The target is a DUF4252 domain-containing protein from Bacteroidales.

Target sequence: MKKATLMLVLTMAGSLAASAQDFASRFMMDFSKDTTIHCQTISPKMMEKLVNVHRKNNERAEARQLIAKLKSARIIQGADKPKYFLHAEKMLKHNRQRFIPLNQSTARGNNQIFVRRKEDFIIELIMLNKDSAAGTFTIVNLTGDMDDEFIRVLSGNK

Starting minibinder: DEELEEEFIEIVEKAIEGFLKNGEDGPKELQKEIKELKKIIKKKKNDDDDDDDIKFYYFVLILLIIFLIIYYFFYSINNN

Co-folded model of the target and the binder:
């Protein structure tokens, strides 16, 4: 019962809200009857709560500043099946004016990163991965106001 | 409840700080904090049926997992 409740909560976390129009929510709509691929979501309200939790000190301001640039996050996970990866690539290809590769090395292959920009910020980031050795398919979808520093820090490029 | 939320956000910030500072050691520290958080969630679930507290802890866990996935994603790209 408690383990089943835990797994149910994780599975249901992606079901809602609605008017979510990010890449991951569109992907899950196209697979809405598929019970073997799962999406977990940190909604904008929950992300705001995480950012605004009161702290007794300022010891970790850099980590806090990084989190504060996020508005929502989603992770989709499933088995490495061609239908998932090919569909995600098709969604990106059919909207190439909106979704631009982060750089040439992330434009194709098993590890792809696409971004949607507004002014000087990345407002949506999509990471697409298939790992044949592990047998897994993953999408990470971040929204927010991500600047070049955010990307540099995450990528490890100084 | 506020004390517990503060405690968990400190875990998140400590894990992300380790991720930011430590290169190869960042993932190990992040995995350690994820493991610790999973233990706390399991213990809390056994002791208490308050779904709102458990929900907050799951969102913290999801965020840490996302950063871990992002780290290995870029590590794979940079070392390919």

Every structure and binding outcome here comes from prediction, not measurement.

What happens when the binder gets methionine in place of Phe19, on its first helix, and tyrosine in place of Phe59, on its third? The variant ranks about level, so the starting design remains the incumbent, the best so far. Tyr59 keeps an aromatic ring against the target's Ile42 and Met46, while Met19 only grazes target Leu154, where phenylalanine rested.

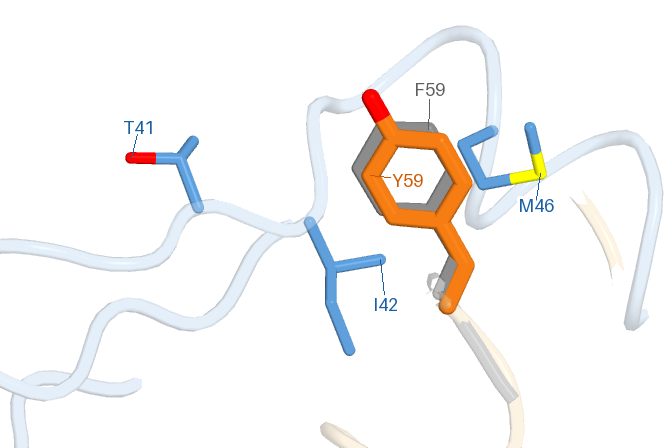
Tyrosine in place of Phe59 near target Ile42 and Met46, with the old side chain gray, the new one orange and target residues blue. Each close-up shows one of several predicted models, with close polar atoms joined by dashes; the text goes by what most predictions agree on, which may be fewer bonds.

What about aspartate in place of Glu13, tyrosine in place of Ile16, lysine in place of Glu17 and glutamine in place of Leu63? Computed binding goes down sharply, leaving no reliable pose. The original glutamates form salt bridges with target Arg55, Arg60 and Arg64, while Ile16 and Leu63 meet hydrophobic residues, so both charge pairing and packing may suffer.

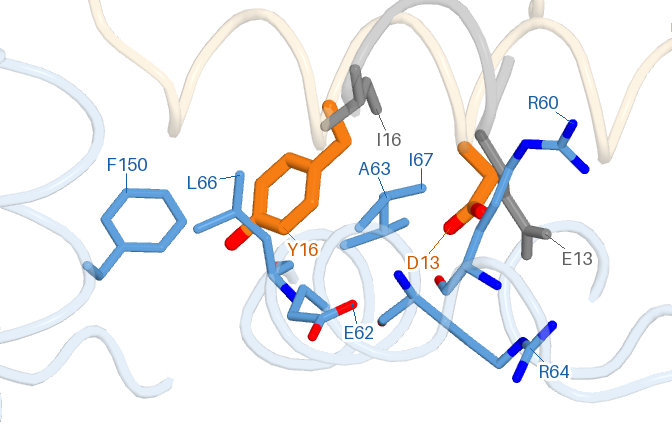
Aspartate in place of Glu13 and tyrosine in place of Ile16, overlaid on the earlier pose near target Arg60, Arg64 and Ile67.

How does the binder fare with serine in place of Glu13 and tryptophan in place of Leu63? It ranks far lower, and its placement is uncertain. Serine lacks the charge to pair with arginine, and tryptophan may be too bulky beside target Ile42.

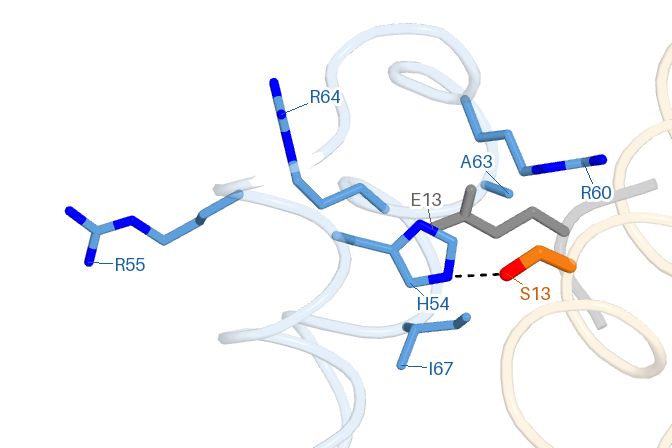
Serine in place of Glu13, with target Arg55, Arg60 and Arg64.

What follows from proline in place of Glu5, glutamine in place of Glu10, isoleucine in place of Tyr58 and glutamine in place of Ile77? The combination is computed to be unfavorable. Gln77 trades packing against target Thr106, Asn111 and Ile113 for a hydrogen bond to the Asn111 backbone. The pose shifts, and the salt bridges from binder positions 5 and 13 disappear, perhaps partly because proline disturbs the first helix.

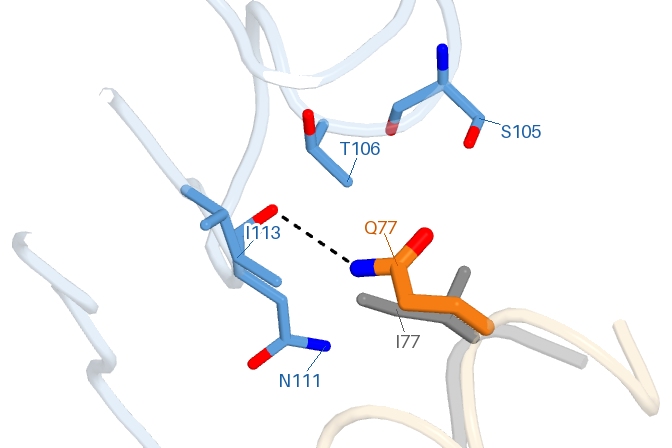
Glutamine in place of Ile77, beside target Thr106, Asn111 and Ile113.

Where does a variant land with glutamine in place of both Lys14 and Ser76, and tyrosine in place of both Leu63 and Ile66? It underperforms heavily in silico, with no dependable pose. In the incumbent, Leu63 and Ile66 lie against target Ile42 and Ile75, on strands where large rings might not fit.

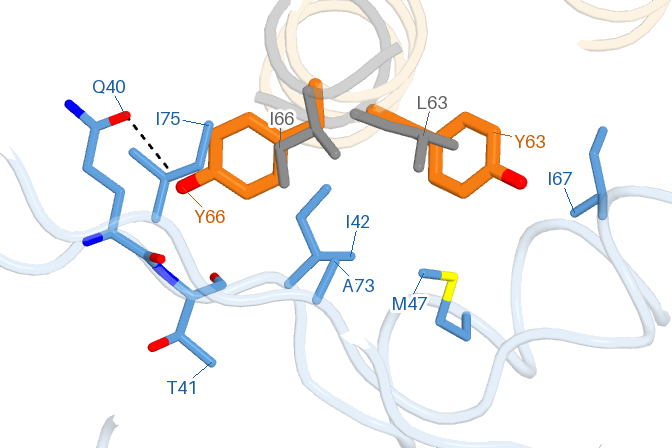
Tyrosine in place of Ile66 and Leu63, near target Ile42, Ala73 and Ile75.

What is the effect of arginine in place of Glu13 and phenylalanine in place of Tyr58? The pair ranks lower. Phe58 picks up a contact with target Gln40, but Arg13 rests against target His54, giving up the salt bridges to Arg55 and Arg64. Reversing the charge beside this positive patch is the likelier cost.

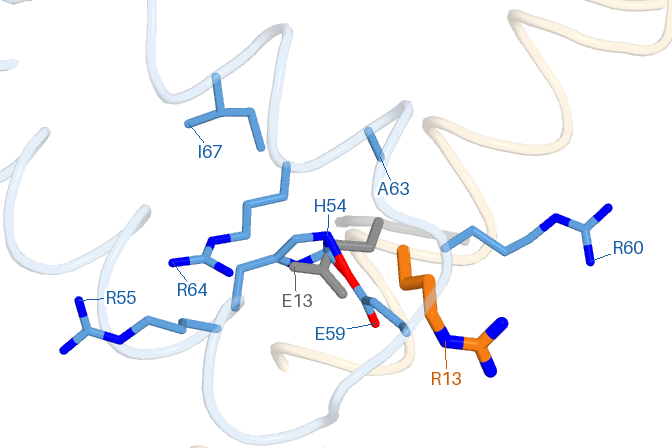
Arginine in place of Glu13, among target His54, Arg55 and Arg64.

How about histidine in place of Tyr58 and methionine in place of Phe59? Computed binding is essentially unchanged, and the incumbent stays. His58 only brushes target Gln40, while Met59 still covers target Ile42 and Met46, suggesting that a flexible hydrophobic chain can stand in for the ring.

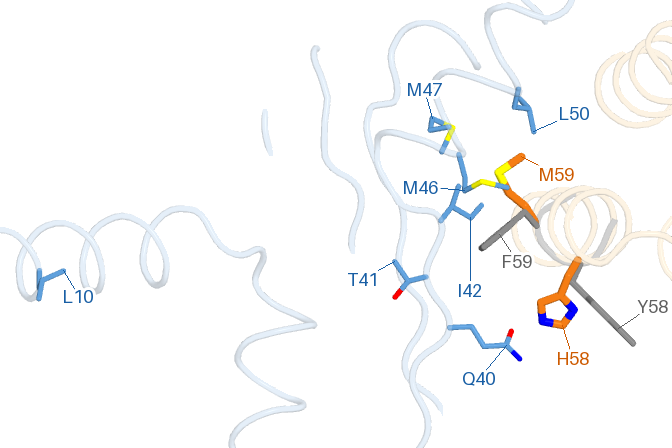
Methionine in place of Phe59 and histidine in place of Tyr58, with target Gln40, Ile42 and Met46.

What comes of glutamine in place of Glu6, valine in place of Phe19, isoleucine in place of Phe56 and leucine in place of Ile77? This variant underperforms in silico. Contacts thin at every mutated site, notably position 56, where isoleucine loses the ring's hold on target Met46, Lys49 and Leu50. Looser packing overall is a plausible cause.

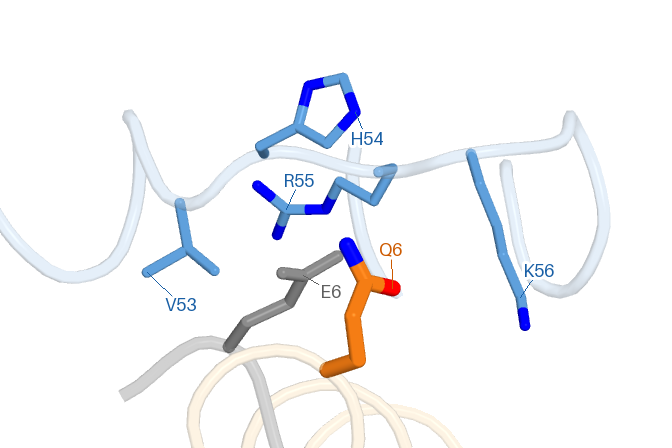
Glutamine in place of Glu6, near target His54 and Lys56.

What if the binder carries aspartate in place of Glu6, valine in place of Ile62, tryptophan in place of Phe67 and tyrosine in place of Phe74? It ranks far lower and cannot be placed reliably. The incumbent's Phe67 nestles against target Leu66, Leu70 and Leu154, and its Phe74 against a patch including Leu102 and Ile113. These greasy surroundings may resist extra bulk or a hydroxyl.

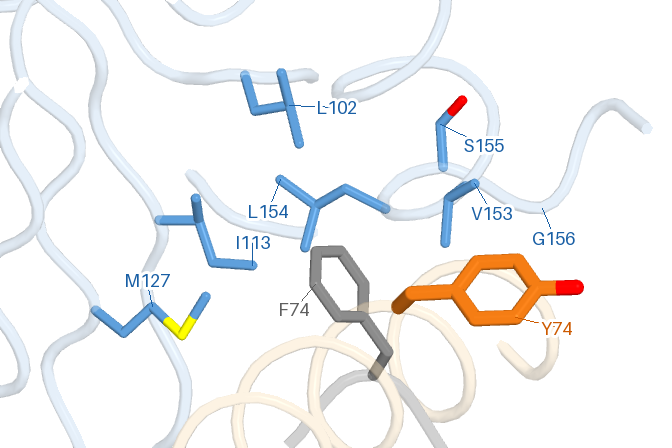
Tyrosine in place of Phe74, with target Leu102, Ile113, Met127 and Leu154.

How do leucine in place of Glu10, isoleucine in place of both Glu13 and Leu63, and proline in place of Phe73 play out? Together they are computed to be strongly unfavorable, and the pose is unresolved. Position 13 loses its charge, and proline could distort the third helix where it meets the target's strands around Asn111 and Met127.

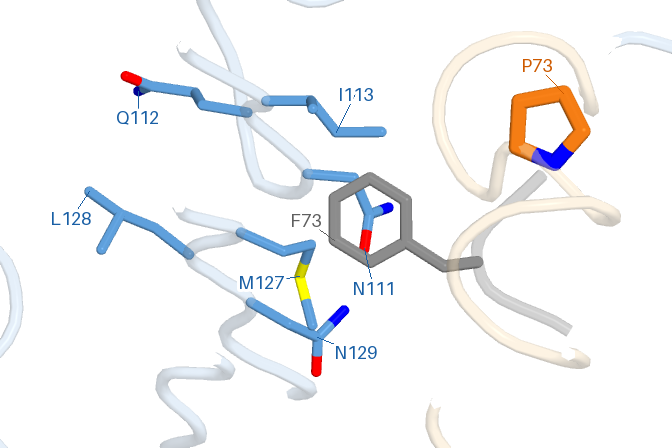
Proline in place of Phe73, beside target Asn111, Met127 and Asn129.

What results from glutamine in place of Glu13, glutamate in place of Phe56, methionine in place of Tyr58 and tyrosine in place of Leu63? Computed binding falls steeply, with no trustworthy structure to inspect. Glutamine keeps glutamate's shape without its charge, and Glu56 would bring a charge toward target Met46 and Leu50. Either could contribute, as could the bulk of Tyr63.

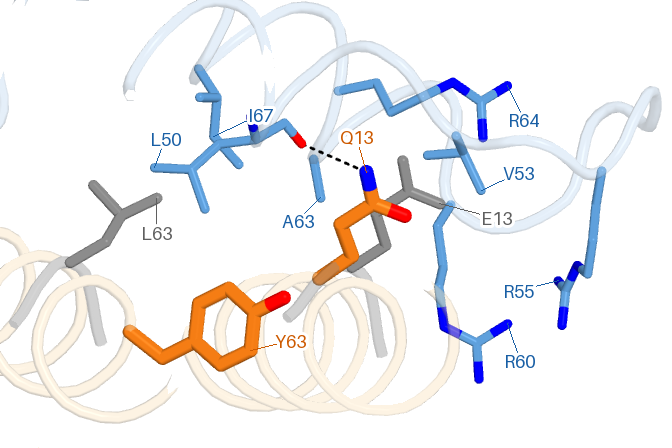
Glutamine in place of Glu13 and tyrosine in place of Leu63, with target Leu50, Arg55, Arg64 and Ile67.

And glutamate in place of Asn46, on the binder's second helix, with glutamine in place of Ile66? The variant ranks far lower, without a clear pose. Asn46 has no lasting contact with the target, so suspicion falls on putting a polar amide against the target's hydrophobic Ile75.

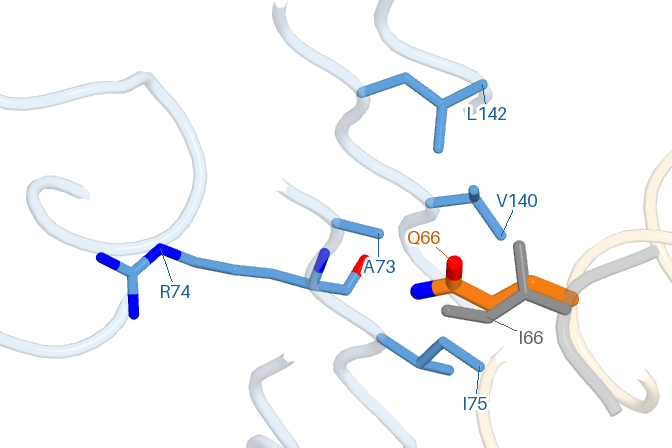
Glutamine in place of Ile66, near target Ala73, Ile75 and Val140.

What does a trial of valine in place of Ile70 and glutamine in place of Phe73 show? It outperforms the starting design in silico, and both mutations pass into the new incumbent. Val70 keeps contact with target Met127 and Leu154 while letting go of Val140. Gln73 stays against target Asn111 and Met127 and adds a hydrogen bond to Asn129. An amide may suit this partly polar spot, though neither mutation is tested alone.

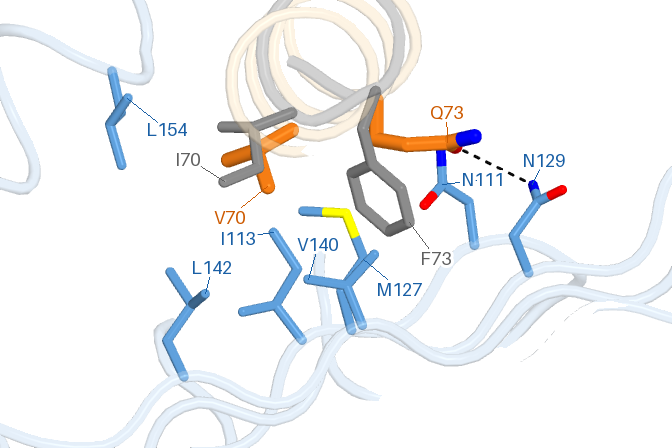
Glutamine in place of Phe73 and valine in place of Ile70, with target Asn111, Met127, Asn129 and Leu154.

How does this incumbent respond to tyrosine in place of Phe19, leucine in place of Ile66, and arginine in place of both Tyr71 and Gln73? Computed binding drops a long way, and the pose becomes uncertain. Long, charged arginines may disrupt Gln73's hydrogen bond and Tyr71's fit against target Ser155 and Gly156.

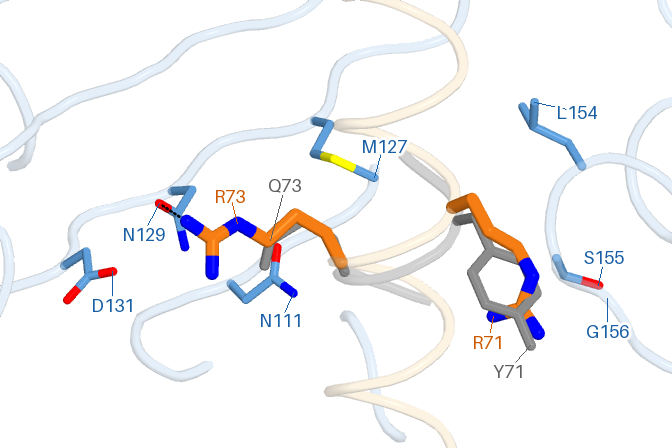
Arginine in place of Gln73 and Tyr71, near target Asn129, Ser155 and Gly156.

What happens with alanine in place of Ile69, glutamate in place of Tyr71, isoleucine in place of Phe74 and glutamine in place of Ile77? The set is computed to be highly unfavorable, and no convincing pose emerges. The mutations strip hydrophobic surface from the end of the third helix, probably weakening its packing around target Leu102, Thr106 and Ile113.

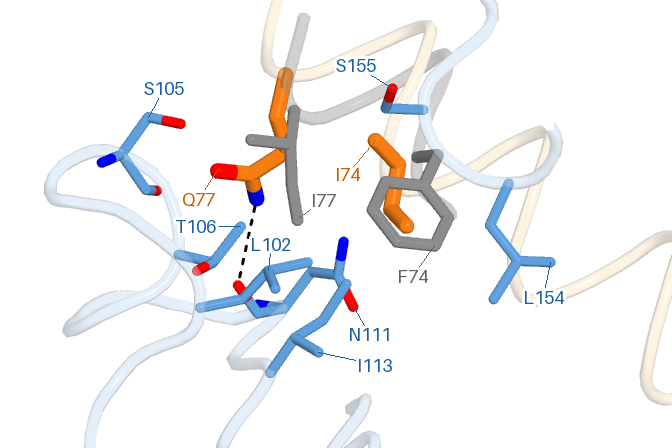
Isoleucine in place of Phe74 and glutamine in place of Ile77, with target Leu102, Thr106 and Ile113.

What about glutamate in place of Lys14, threonine in place of Ile65, alanine in place of Ile66 and phenylalanine in place of Ile69? This variant ranks far higher and becomes the incumbent, carrying all four forward. Where Ile69 only skimmed the surface, Phe69 settles against target Met127, Thr138 and Val140. Ala66 still touches target Ile75, now joined by Thr65, while Glu14, like the lysine before it, hardly reaches target Arg60. A larger ring with smaller neighbors may fit the strands more closely, but the credit belongs to the set.

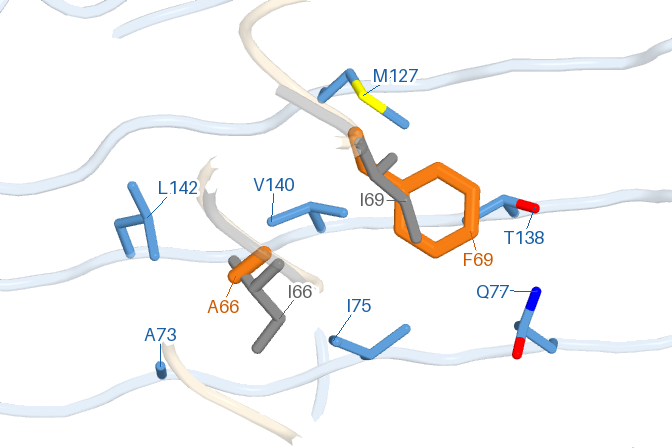
Phenylalanine in place of Ile69 and alanine in place of Ile66, with target Ile75, Met127, Thr138 and Val140.

Where do aspartate in place of Glu6, glycine in place of Glu14, lysine in place of Phe59 and tyrosine in place of Phe69 lead? Computed binding goes far down. Tyr69 keeps the ring's contacts and adds a hydrogen bond to target Gln77, but Lys59 loses target Met47 and Leu50, and Asp6 leaves target Val53. A charge on that hydrophobic patch, or a helix loosened by glycine, may outweigh the new bond.

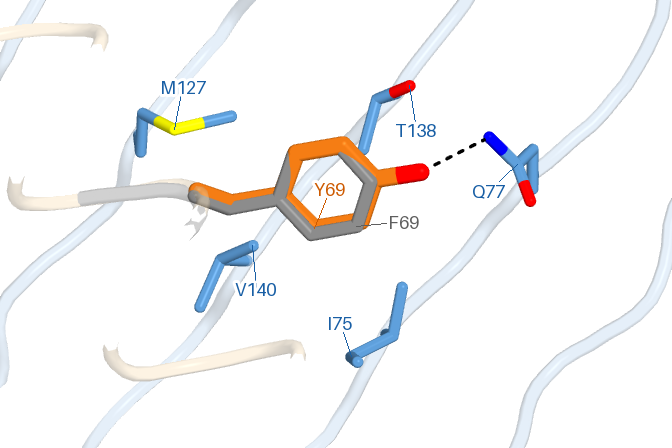
Tyrosine in place of Phe69, beside target Ile75, Gln77, Met127 and Val140.

What follows from valine in place of both Ile9 and Glu14, leucine in place of Phe59 and glutamine in place of Phe74? The variant underperforms by a wide margin in silico. Both valines touch the target, and Leu59 keeps most of the ring's partners, though not target Met46. Gln74, however, abandons target Leu102, Ile113 and Leu154, which looks like the main loss.

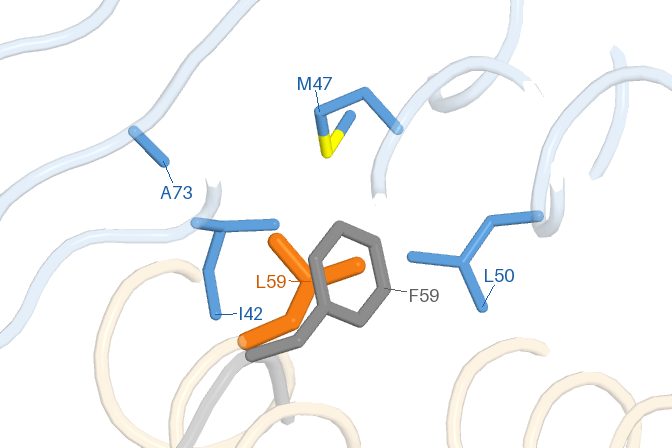
Leucine in place of Phe59, with the old binder overlaid on the new pose near target Ile42, Met47 and Leu50.

The best design overall ranks far higher than the start and has a confidently predicted interface. It carries Glu14, Thr65, Ala66, Phe69, Val70 and Gln73: DEELEEEFIEIVEEAIEGFLKNGEDGPKELQKEIKELKKIIKKKKNDDDDDDDIKFYYFVLILLTAFLFVYYQFYSINNN

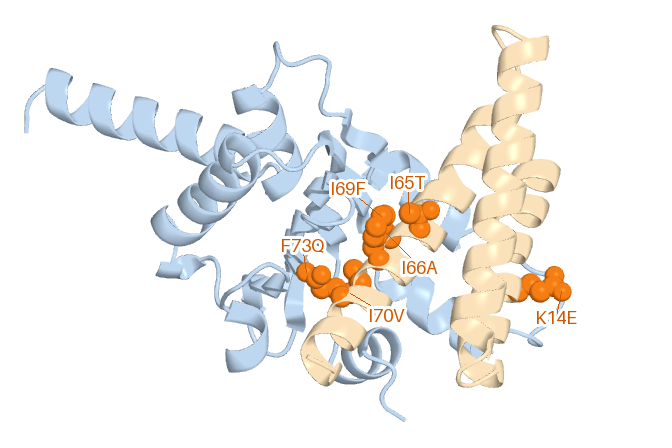
The whole final complex, with the target pale blue, the binder pale orange and side chains that differ from the start as orange spheres.

For this target, the predictions favor a binder that combines an acidic first helix with a largely hydrophobic third. On the first, Glu10 and Glu13 pair with the target's patch of Arg55, Arg60 and Arg64, flanked by nonpolar binder residues Ile9, Ile16 and Leu20. On the third, Phe56 and Phe59 cover target Met46 and Leu50, with tyrosine or methionine apparently tolerated at 59. Binder Phe67 and Phe74 lie around target Leu154, and binder Ile77 meets target Ile113. Against the target's strands, the favored arrangement is phenylalanine at 69, smaller residues at 65, 66 and 70, and glutamine at 73, which hydrogen bonds to target Asn129 and the backbone of Gln112 and Leu128.

The predictions disfavor variants that replace the binder's Glu13, Phe56, Leu63, Phe74 or Ile77, put tyrosine or glutamine at 66, add charge at 56 or 59, or bring proline into a contacting helix. Because every trial combines mutations, these are patterns across variants, and each position's share remains an inference.